Designing an antibody against Cas2

The target is the CRISPR-associated endoribonuclease Cas2 from Tepidiforma: MDERWYAIAYDIPDNRRREALATWLEGWGERVQRSVFEFQLRPSEFARMLAGIRARIDPAVDQVRVYHLGARGYRSIEVPAGPPARPRPRWFIV

The starting antibody Fv, numbered sequentially along each chain (H: marks heavy-chain residues, L: light-chain residues, and target residues have no prefix): VH: EVKLEESGAELVRPGASVTLSCAASGYTFTSFYVHWVKQPPVGGLEWIGTLYPGIDYTAYNQNFKGRATLTADKSSSTAYMELRSLTSEDSAVYYCTRWPRNSRGYSSPHGKSYWGQGTSVTVSS VL: DIQMTQSPSSLSASLGGKVTITCQSSQDIFGRVGWYQHKPGKGPRLLIHYADRLQPDIPSRFSGSGSGRDYSFSISNLEPEDTATYYCLQRFGKPRTFGAGTKLELK

Computed backbone of the complex, before any changes:
């Protein structure tokens, strides 16, 4: 599989920039908290998404963090409350 | 099994408001977006907006912004759409729907699309 | 808004045949397109997710392909129950937008 797993968290004070960033991220991945998104993307898609993040933020005042999770990290996400991390895989060991 | 049960047909006058309901069962209501889609008598499907009940997030098609309000009752797992200032152009069937997650990977039962049966709204003088 | 230009608007085909429906988006949508079947009196039914991912319990005679702005959906070995209206839906941009639909009739 060529897809990789990411999480992005942001803190953007300006409402217009925050909404523009959220709209961009909604095209690529899934919102899991008000300002946290999770993604399953090919590296080329990630590069394009990241370019769009840079175009939508003011680096002097905005904060955005991108976490590269890896497949093991993603599968190990604990969700005591809120949306599940991902659907159950098609395969499983019986 | 996942079910979305919509409220019954509505006959209303121009200028009035209507509230449609969508009762969800068979899944964790707060973990998925609920979308609303309009099907007019002539023409195709139009996305109205979405609600993410877990964080009370909403987003609207500009064509409905200011006239549509999406809400949810988490305790009854029911989504609502209020449409205000109705005209004859609002006569349509309205669907609530749950779409698969935005992922390329193969899907389990959580990767399916589920639609309500539709609510007919007729706006007439 | 991202426009989805769907063609043809209607089409007639013979049982056992094959048809192809296209959607062109007004910008790159990176494969974020679904294909829906809609029959009177029922809610739409998702057939293809993410351009080419066949949904569970959907027969393999349904298929999708494409990238960038150009997407195709095909039905082979046409059966009478395939009479329906078919829509593409893009999920990349907001608002989410549907193609205008393709009405398929079997002769």
């Amino acid at each position: 599989m060529d897809e990789r797993w990411y999480a992005i968290a942001y803190d953007i004070p300006d409402n217009r920039r925050r909404e523009a960033l959220a709209t961009w991220l909604e095209g690529w991945g899934e919102r899991v908290q008000r300002s946290v998104f999770e993604f399953q993307l090919r590296p080329s898609e990630f590069a394009r998404m990241l370019a769009g993040i840079r175009a939508r933020i003011d680096p002097a005042v905005d904060q955005v963090r991108v976490y590269h999770l890896g497949a093991r990290g993603y599968r190990s996400i604990e969700v005591p409350a809120g949306p599940p991390a991902r659907p159950r895989p098609r395969w499983f060991i019986v | 099994e996942v079910k979305l049960e919509e409220s019954g047909a509505e006959l209303v006058r121009p200028g009035a408001s209507v509230t449609l309901s969508c009762a969800a069962s068979g899944y964790t209501f707060t973990s998925f977006y609920v979308h609303w889609v309009k099907q007019p008598p002539v023409g195709g499907l139009e996305w109205i907006g979405t609600l993410y009940p877990g964080i009370d997030y909403t987003a609207y098609n500009q064509n409905f912004k200011g006239r549509a309000t999406l809400t949810a009752d988490k305790s009854s797992s029911t989504a609502y759409m209020e449409l205000r200032s109705l005209t004859s152009e609002d006569s349509a069937v309205y669907y609530c729907t749950r779409w698969p997650r935005n992922s390329r990977g193969y899907s389990s039962p959580h990767g399916k699309s589920y639609w309500g049966q539709g609510t007919s709204v007729t706006v007439s003088s | 808004d991202i426009q989805m230009t769907q063609s043809p608007s209607s089409l007639s085909a013979s049982l056992g045949g094959k048809v192809t429906i296209t959607c062109q988006s007004s910008q790159d949508i990176f494969g974020r397109v679904g294909w829906y079947q809609h029959k009177p009196g029922k809610g739409p039914r998702l057939l293809i997710h993410y351009a080419d991912r066949l949904q569970p319990d959907i027969p393999s005679r349904f298929s999708g392909s494409g990238s960038g702005r150009d997407y195709s959906f095909s039905i082979s070995n046409l059966e009478p129950e395939d009479t329906a209206t078919y829509y593409c839906l893009q999920r990349f941009g907001k608002p989410r937008t549907f193609g205008a639909g393709t009405k398929l009739e079997l002769k």

Every structure and binding outcome here comes from prediction, and none from measurement.

1. We begin with H:Y57N in CDR-H2, which comes out behind the starting design in the prediction. Tyrosine hydrogen-bonds to E26 and lies against R31. Asparagine hydrogen-bonds to both, but the pose shifts, and the extra polar contact apparently cannot make up for the ring's packing.

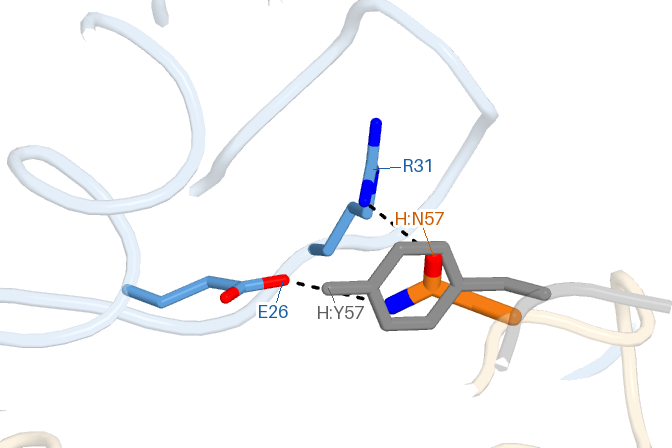
H:Y57N beside target E26 and R31, with the old side chain gray, the new one orange and the target's residues blue. Only one of the repeated predictions is pictured each time, with dashes for its possible hydrogen bonds; the discussion ignores those that don't recur across predictions.

2. H:S103H, in CDR-H3, is predicted to be harmless, though no improvement. Serine hydrogen-bonds to Q40, whereas histidine only grazes it, so that bond seems dispensable.

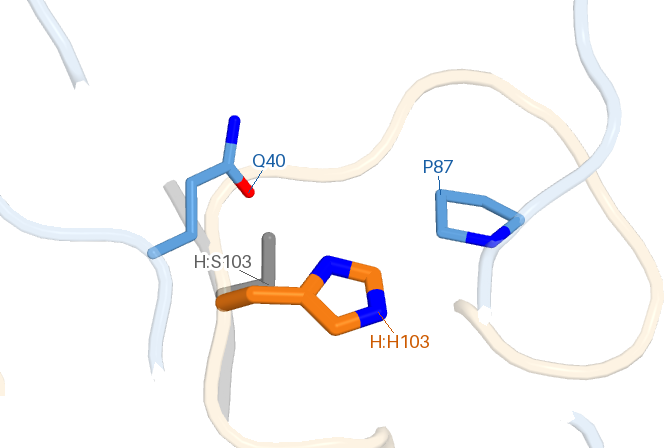
H:S103H with target Q40 and P87.

3. Next we combine H:Y33L in CDR-H1 with H:R104L and H:S107K in CDR-H3, and the predicted effect is neutral. H:104 trades a salt bridge with E3 for packing on Q40, and sheds a potentially repulsive approach to R42. Neither of the other new residues holds a contact. The pose shifts, and gains and losses may cancel.

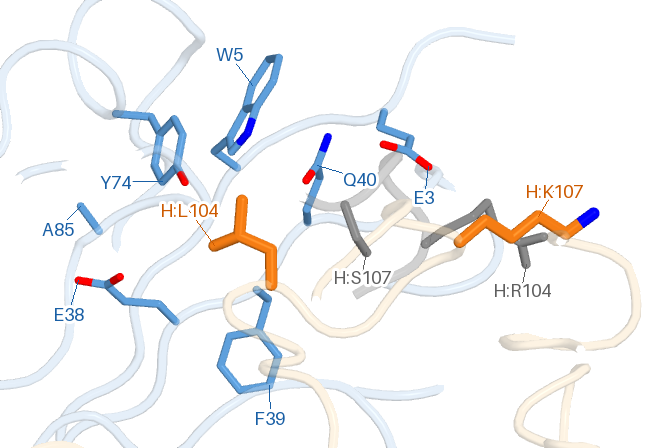
H:R104L and H:S107K near target E3, F39 and Q40, with the old binder laid onto the new pose.

4. L:R32F, in CDR-L1, is disfavored by the calculation. Arginine hydrogen-bonds to the G27 backbone, rests on W28 and forms a salt bridge with E45. Phenylalanine offers only packing, on G27 and W28, and the pose moves. This site probably needs the polar end of the side chain too.

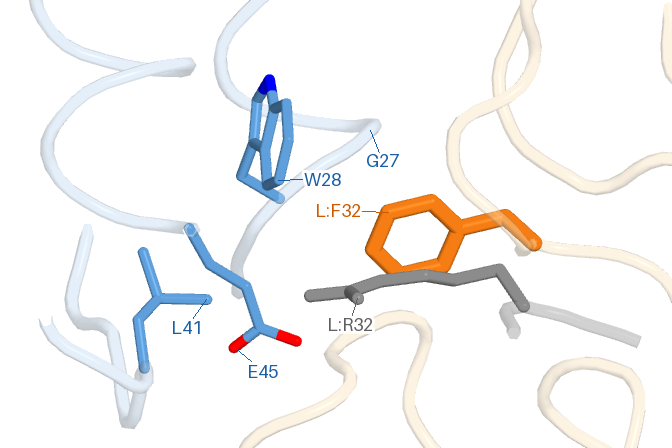
L:R32F with target G27, W28 and E45.

5. The variant with H:Y52V in CDR-H2, H:S103D, and L:F92H in CDR-L3 scores below the current lead. The small valine loses tyrosine's contact with P83. Aspartate reaches F39 and the Q40 backbone, while histidine keeps W28, bonds to the G27 backbone and gives up W24. Lost aromatic packing may be the cost, but we cannot separate the replacements.

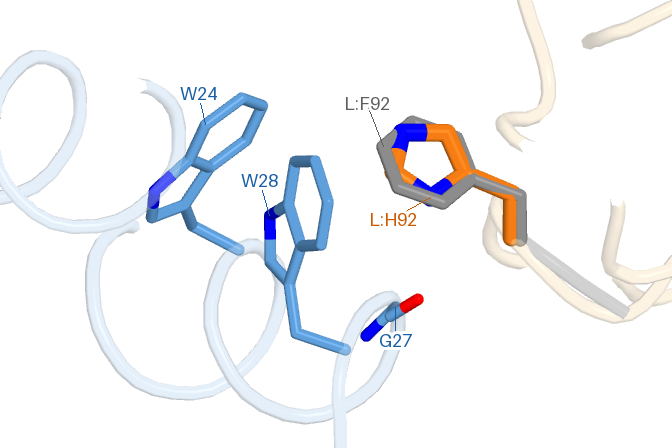
L:F92H with target W24, G27 and W28.

6. For H:I55L in CDR-H2, H:R101K in CDR-H3 and L:Y50N in CDR-L2, the predicted effect is negative. H:55 leaves R31 and R34, H:101 leaves E30, and L:50 loses a faint contact with E45. In the shifted pose, H:N102 also stops bonding to the backbone of E26 and G27. Even conservative replacements can apparently unsettle a fit.

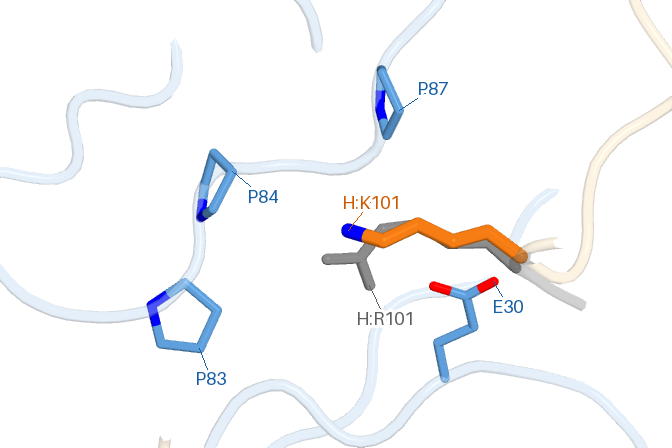
H:R101K with target E30, P83 and P84.

7. H:S103I comes out ahead in the prediction and becomes the current lead. In place of serine's hydrogen bond, isoleucine packs against E30 and Q40, and H:Y33 settles against R31. Both E30 and Q40 have nonpolar stems, which a branched hydrocarbon may cover better than serine or histidine does.

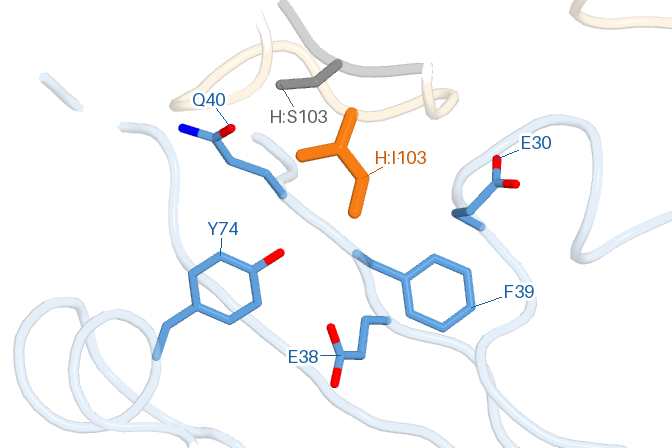
H:S103I with target E30, F39 and Q40.

8. Together, H:N102Y in CDR-H3, L:R32M, and L:K94N in CDR-L3 are predicted to be very harmful. The original residues supply backbone hydrogen bonds around G27 and salt bridges to E45 and E26. The variant has no reliable pose, so we can neither read new contacts nor blame one replacement.

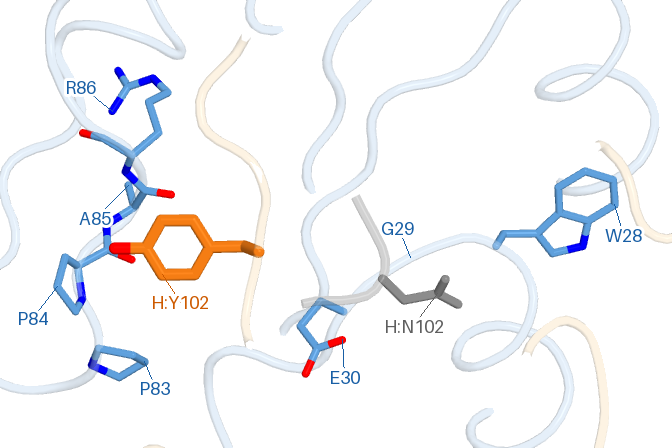
H:N102Y near target W28, G29 and E30, with the variant laid onto the earlier design's pose.

9. With H:I103S and H:H110G in CDR-H3, plus L:K94Y, the prediction is about level with the current lead. The isoleucine packing disappears, as does a marginal contact between H:110 and P87. Tyrosine replaces lysine's salt bridge to E26 with a hydrogen bond and packing, and H:R101 gains a salt bridge to E30. These gains may offset the loss.

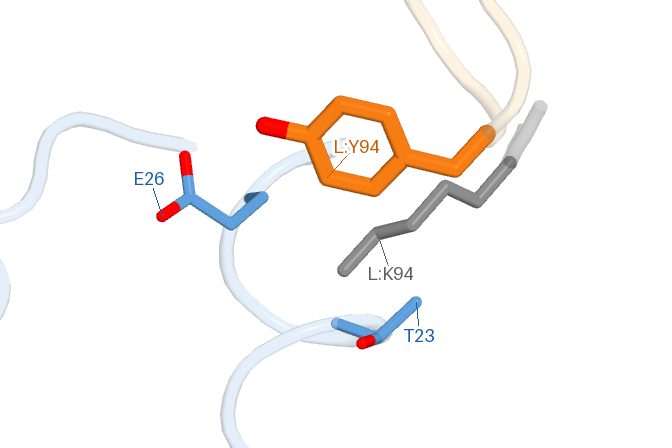
L:K94Y with target T23 and E26.

10. L:F92W scores below the current lead in the calculation. Tryptophan keeps phenylalanine's contacts with G27 and W28 and adds W24, but H:Y33, H:I55 and H:Y57 lose contacts with E26 or R31. The bigger ring may disturb the heavy chain's fit.

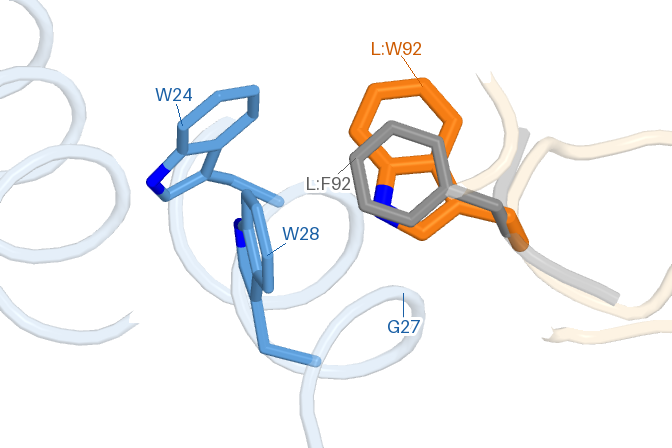
L:F92W with target W24, G27 and W28.

11. The combination of H:Y52F, H:Y57R, and H:S107Y is favored by the calculation, and we carry all three forward. H:52 still packs on R31, and H:107 still has no stable contact. Arginine at H:57 turns a hydrogen bond with E26 into a salt bridge and also bonds to T23, while L:K94 gives up those same interactions. Matching the acidic helix may outweigh the nearby positive charge of R31, though this replacement is not tested alone.

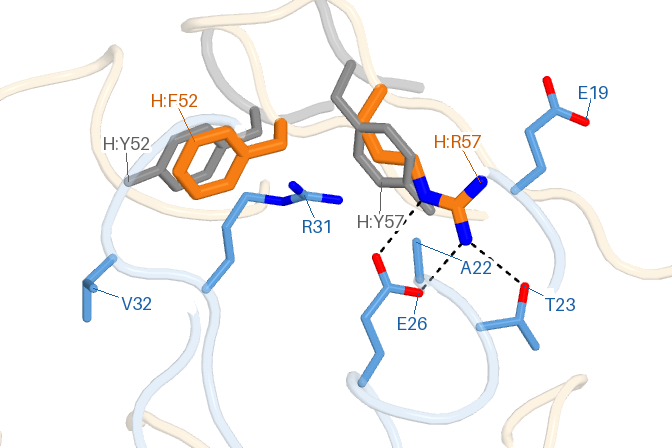
H:Y57R and H:Y52F with target T23, E26 and R31.

12. Now H:S31T in CDR-H1, H:G54F in CDR-H2 and L:R32G together fall far behind in the prediction. Threonine adds P84 to the P83 contact, and phenylalanine reaches G82 and P83. Glycine, however, abandons G27, W28 and E45, and the pose shifts. Given variant 4, the missing arginine is a likely contributor.

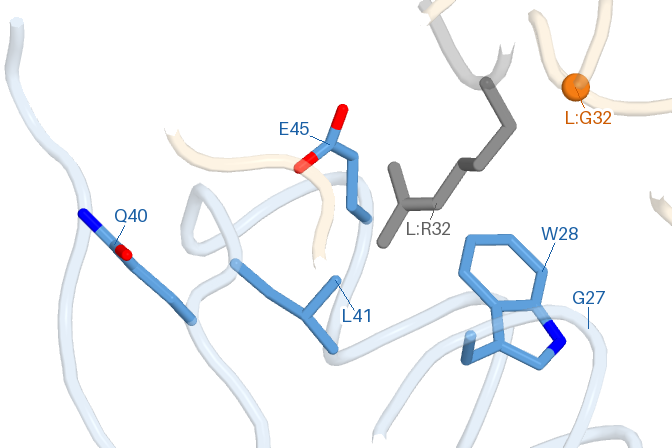
L:R32G with target G27, W28 and E45.

13. For L:R32E alone, the predicted effect is strongly negative. No trustworthy pose emerges. In the current lead's arrangement, glutamate would face E45 with a like charge and could not donate arginine's hydrogen bonds to the G27 and W28 backbone, which plausibly explains the result.

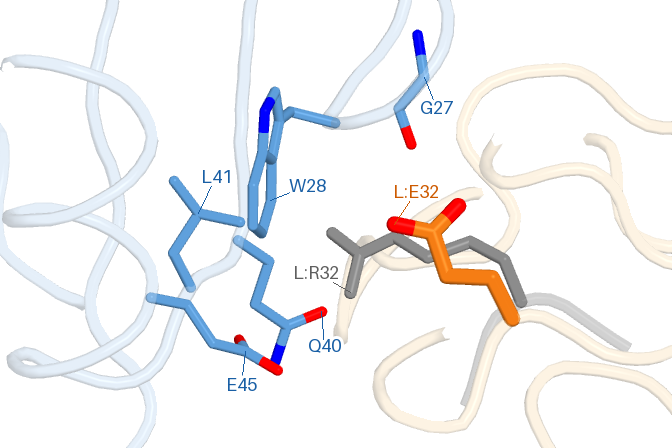
L:R32E near target G27, W28 and E45, with the variant laid onto the earlier design's pose.

14. The CDR-H3 replacements H:R101K, H:R104G and H:Y107S are jointly predicted to be harmful. Lysine keeps the packing on E30, and H:107 remains out of contact. Glycine gives up the E3 salt bridge but bonds to Q40 through its backbone, and L:R32 loses its packing on W28. These contacts do not single out a cause.

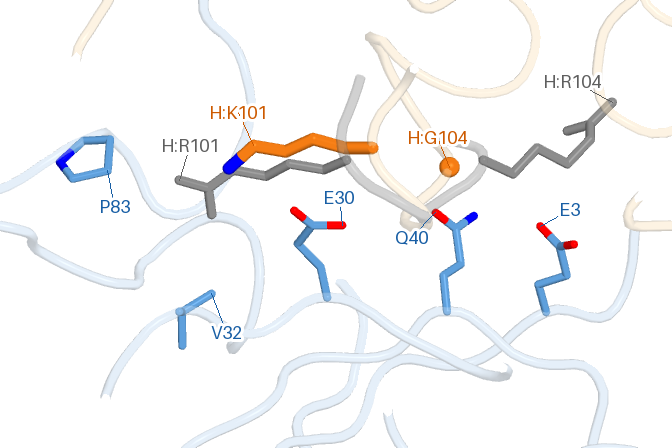
H:R101K and H:R104G with target E3, E30 and Q40.

15. H:F32Y in CDR-H1, H:R57Y, and L:F30L in CDR-L1 score far below the current lead in the calculation. H:32 slips off P83, and leucine keeps W28 and E45 but misses R48. H:57 exchanges its salt bridge to E26 for a hydrogen bond and packing, while H:Y33 stops packing on E26 and R31. New light-chain salt bridges evidently do not compensate for these scattered losses.

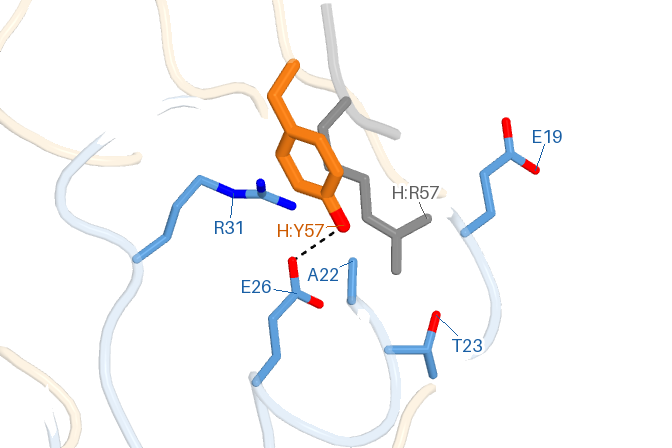
H:R57Y with target T23, E26 and R31.

16. H:G105S and H:G111N in CDR-H3, with L:I29V in CDR-L1, are predicted to be helpful, and this variant becomes the current lead. Serine keeps glycine's backbone bond to Q40 and adds one from its side chain. Nearby, H:R104 bonds to Q40, H:I103 packs on F39, and H:N102 reaches the G29 backbone. The other two positions make no steady contact before or after, so serine is the tempting explanation, but they could be shaping their loops.

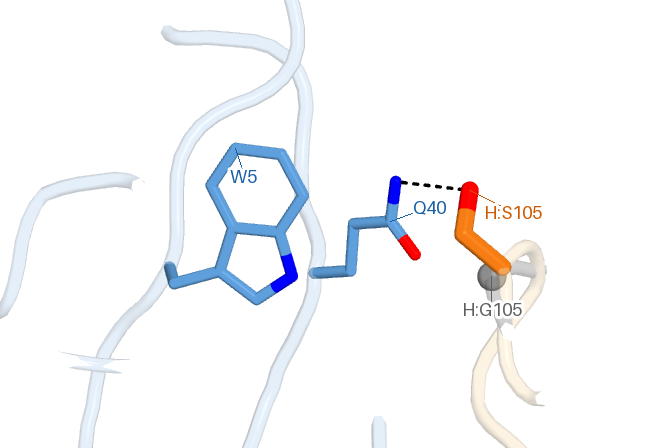
H:G105S with target W5 and Q40.

17. The variant carrying H:F52Y, H:Y106R in CDR-H3, and L:R32M is heavily disfavored by the calculation. H:52 stays on R31, but H:106 loses its hold on the loop from P84 to P87. Methionine at L:32 packs on G27 and W28 without arginine's hydrogen bonds or salt bridge, much as phenylalanine does. Either loss could matter.

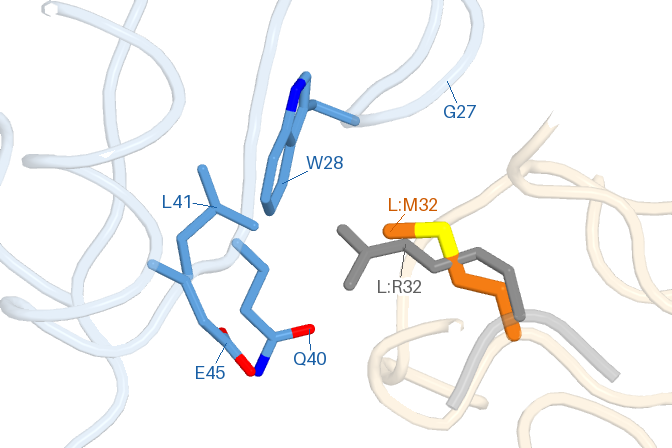
L:R32M with target G27, W28 and E45.

18. H:Y106G leaves the prediction essentially unchanged, and we keep the current lead. Glycine gives up the bond to the P84 backbone and the packing on A85, R86 and P87, while H:Y107 moves onto P87. That tyrosine contact seems dispensable, which points toward L:R32M in variant 17, although arginine at H:106 could carry its own penalty.

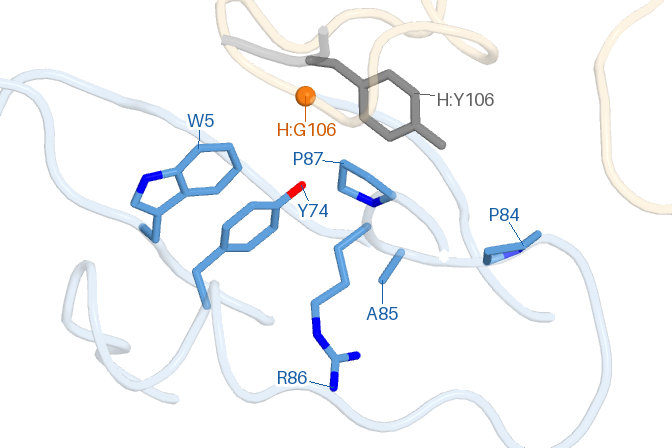
H:Y106G with target Y74 and P84 through P87.

The best design is variant 16, which comes out far ahead of the start and has a confidently predicted interface. It carries H:Y52F, H:Y57R, H:S103I, H:G105S, H:S107Y, H:G111N and L:I29V.

Its sequence is: VH: EVKLEESGAELVRPGASVTLSCAASGYTFTSFYVHWVKQPPVGGLEWIGTLFPGIDRTAYNQNFKGRATLTADKSSSTAYMELRSLTSEDSAVYYCTRWPRNIRSYYSPHNKSYWGQGTSVTVSS VL: DIQMTQSPSSLSASLGGKVTITCQSSQDVFGRVGWYQHKPGKGPRLLIHYADRLQPDIPSRFSGSGSGRDYSFSISNLEPEDTATYYCLQRFGKPRTFGAGTKLELK

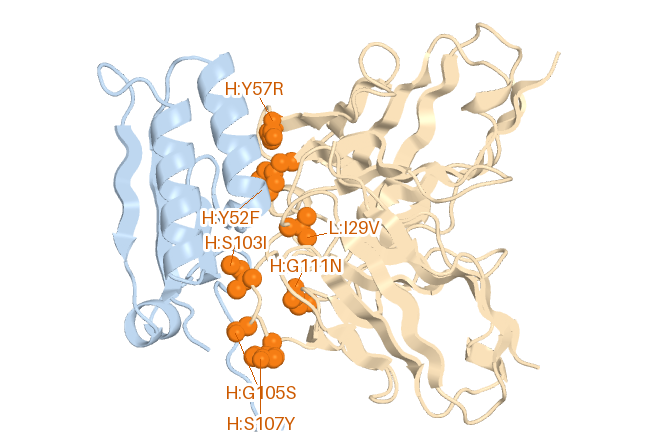
The final complex, with the target pale blue, the binder pale orange and the side chains that differ from the start as orange spheres.

So what does this target want? Above all, the predictions favor arginine at L:32, where it bonds to the backbone of G27 and W28, packs on W28 and pairs with E45. Phenylalanines at L:30 and L:92 flank W28. H:N102 bonds along the backbone from E26 to E30, although we never replace it alone.

Along the strand from F37 to L41, the predictions favor a branched hydrophobic residue at H:103, covering F39 and neighboring E30. Near E26 and R31, they favor long or aromatic side chains, with H:Y33, H:F52, H:I55 and H:R57 in the best design. A small hydrogen-bonding residue at H:105 appears to suit Q40, though support for it and for H:R57 comes only from combined replacements.

The calculations are more tolerant at H:106, and charge at L:94 may be optional. They advise against shortening H:57 to asparagine, enlarging L:92 to tryptophan and, most of all, removing or reversing the positive charge at L:32.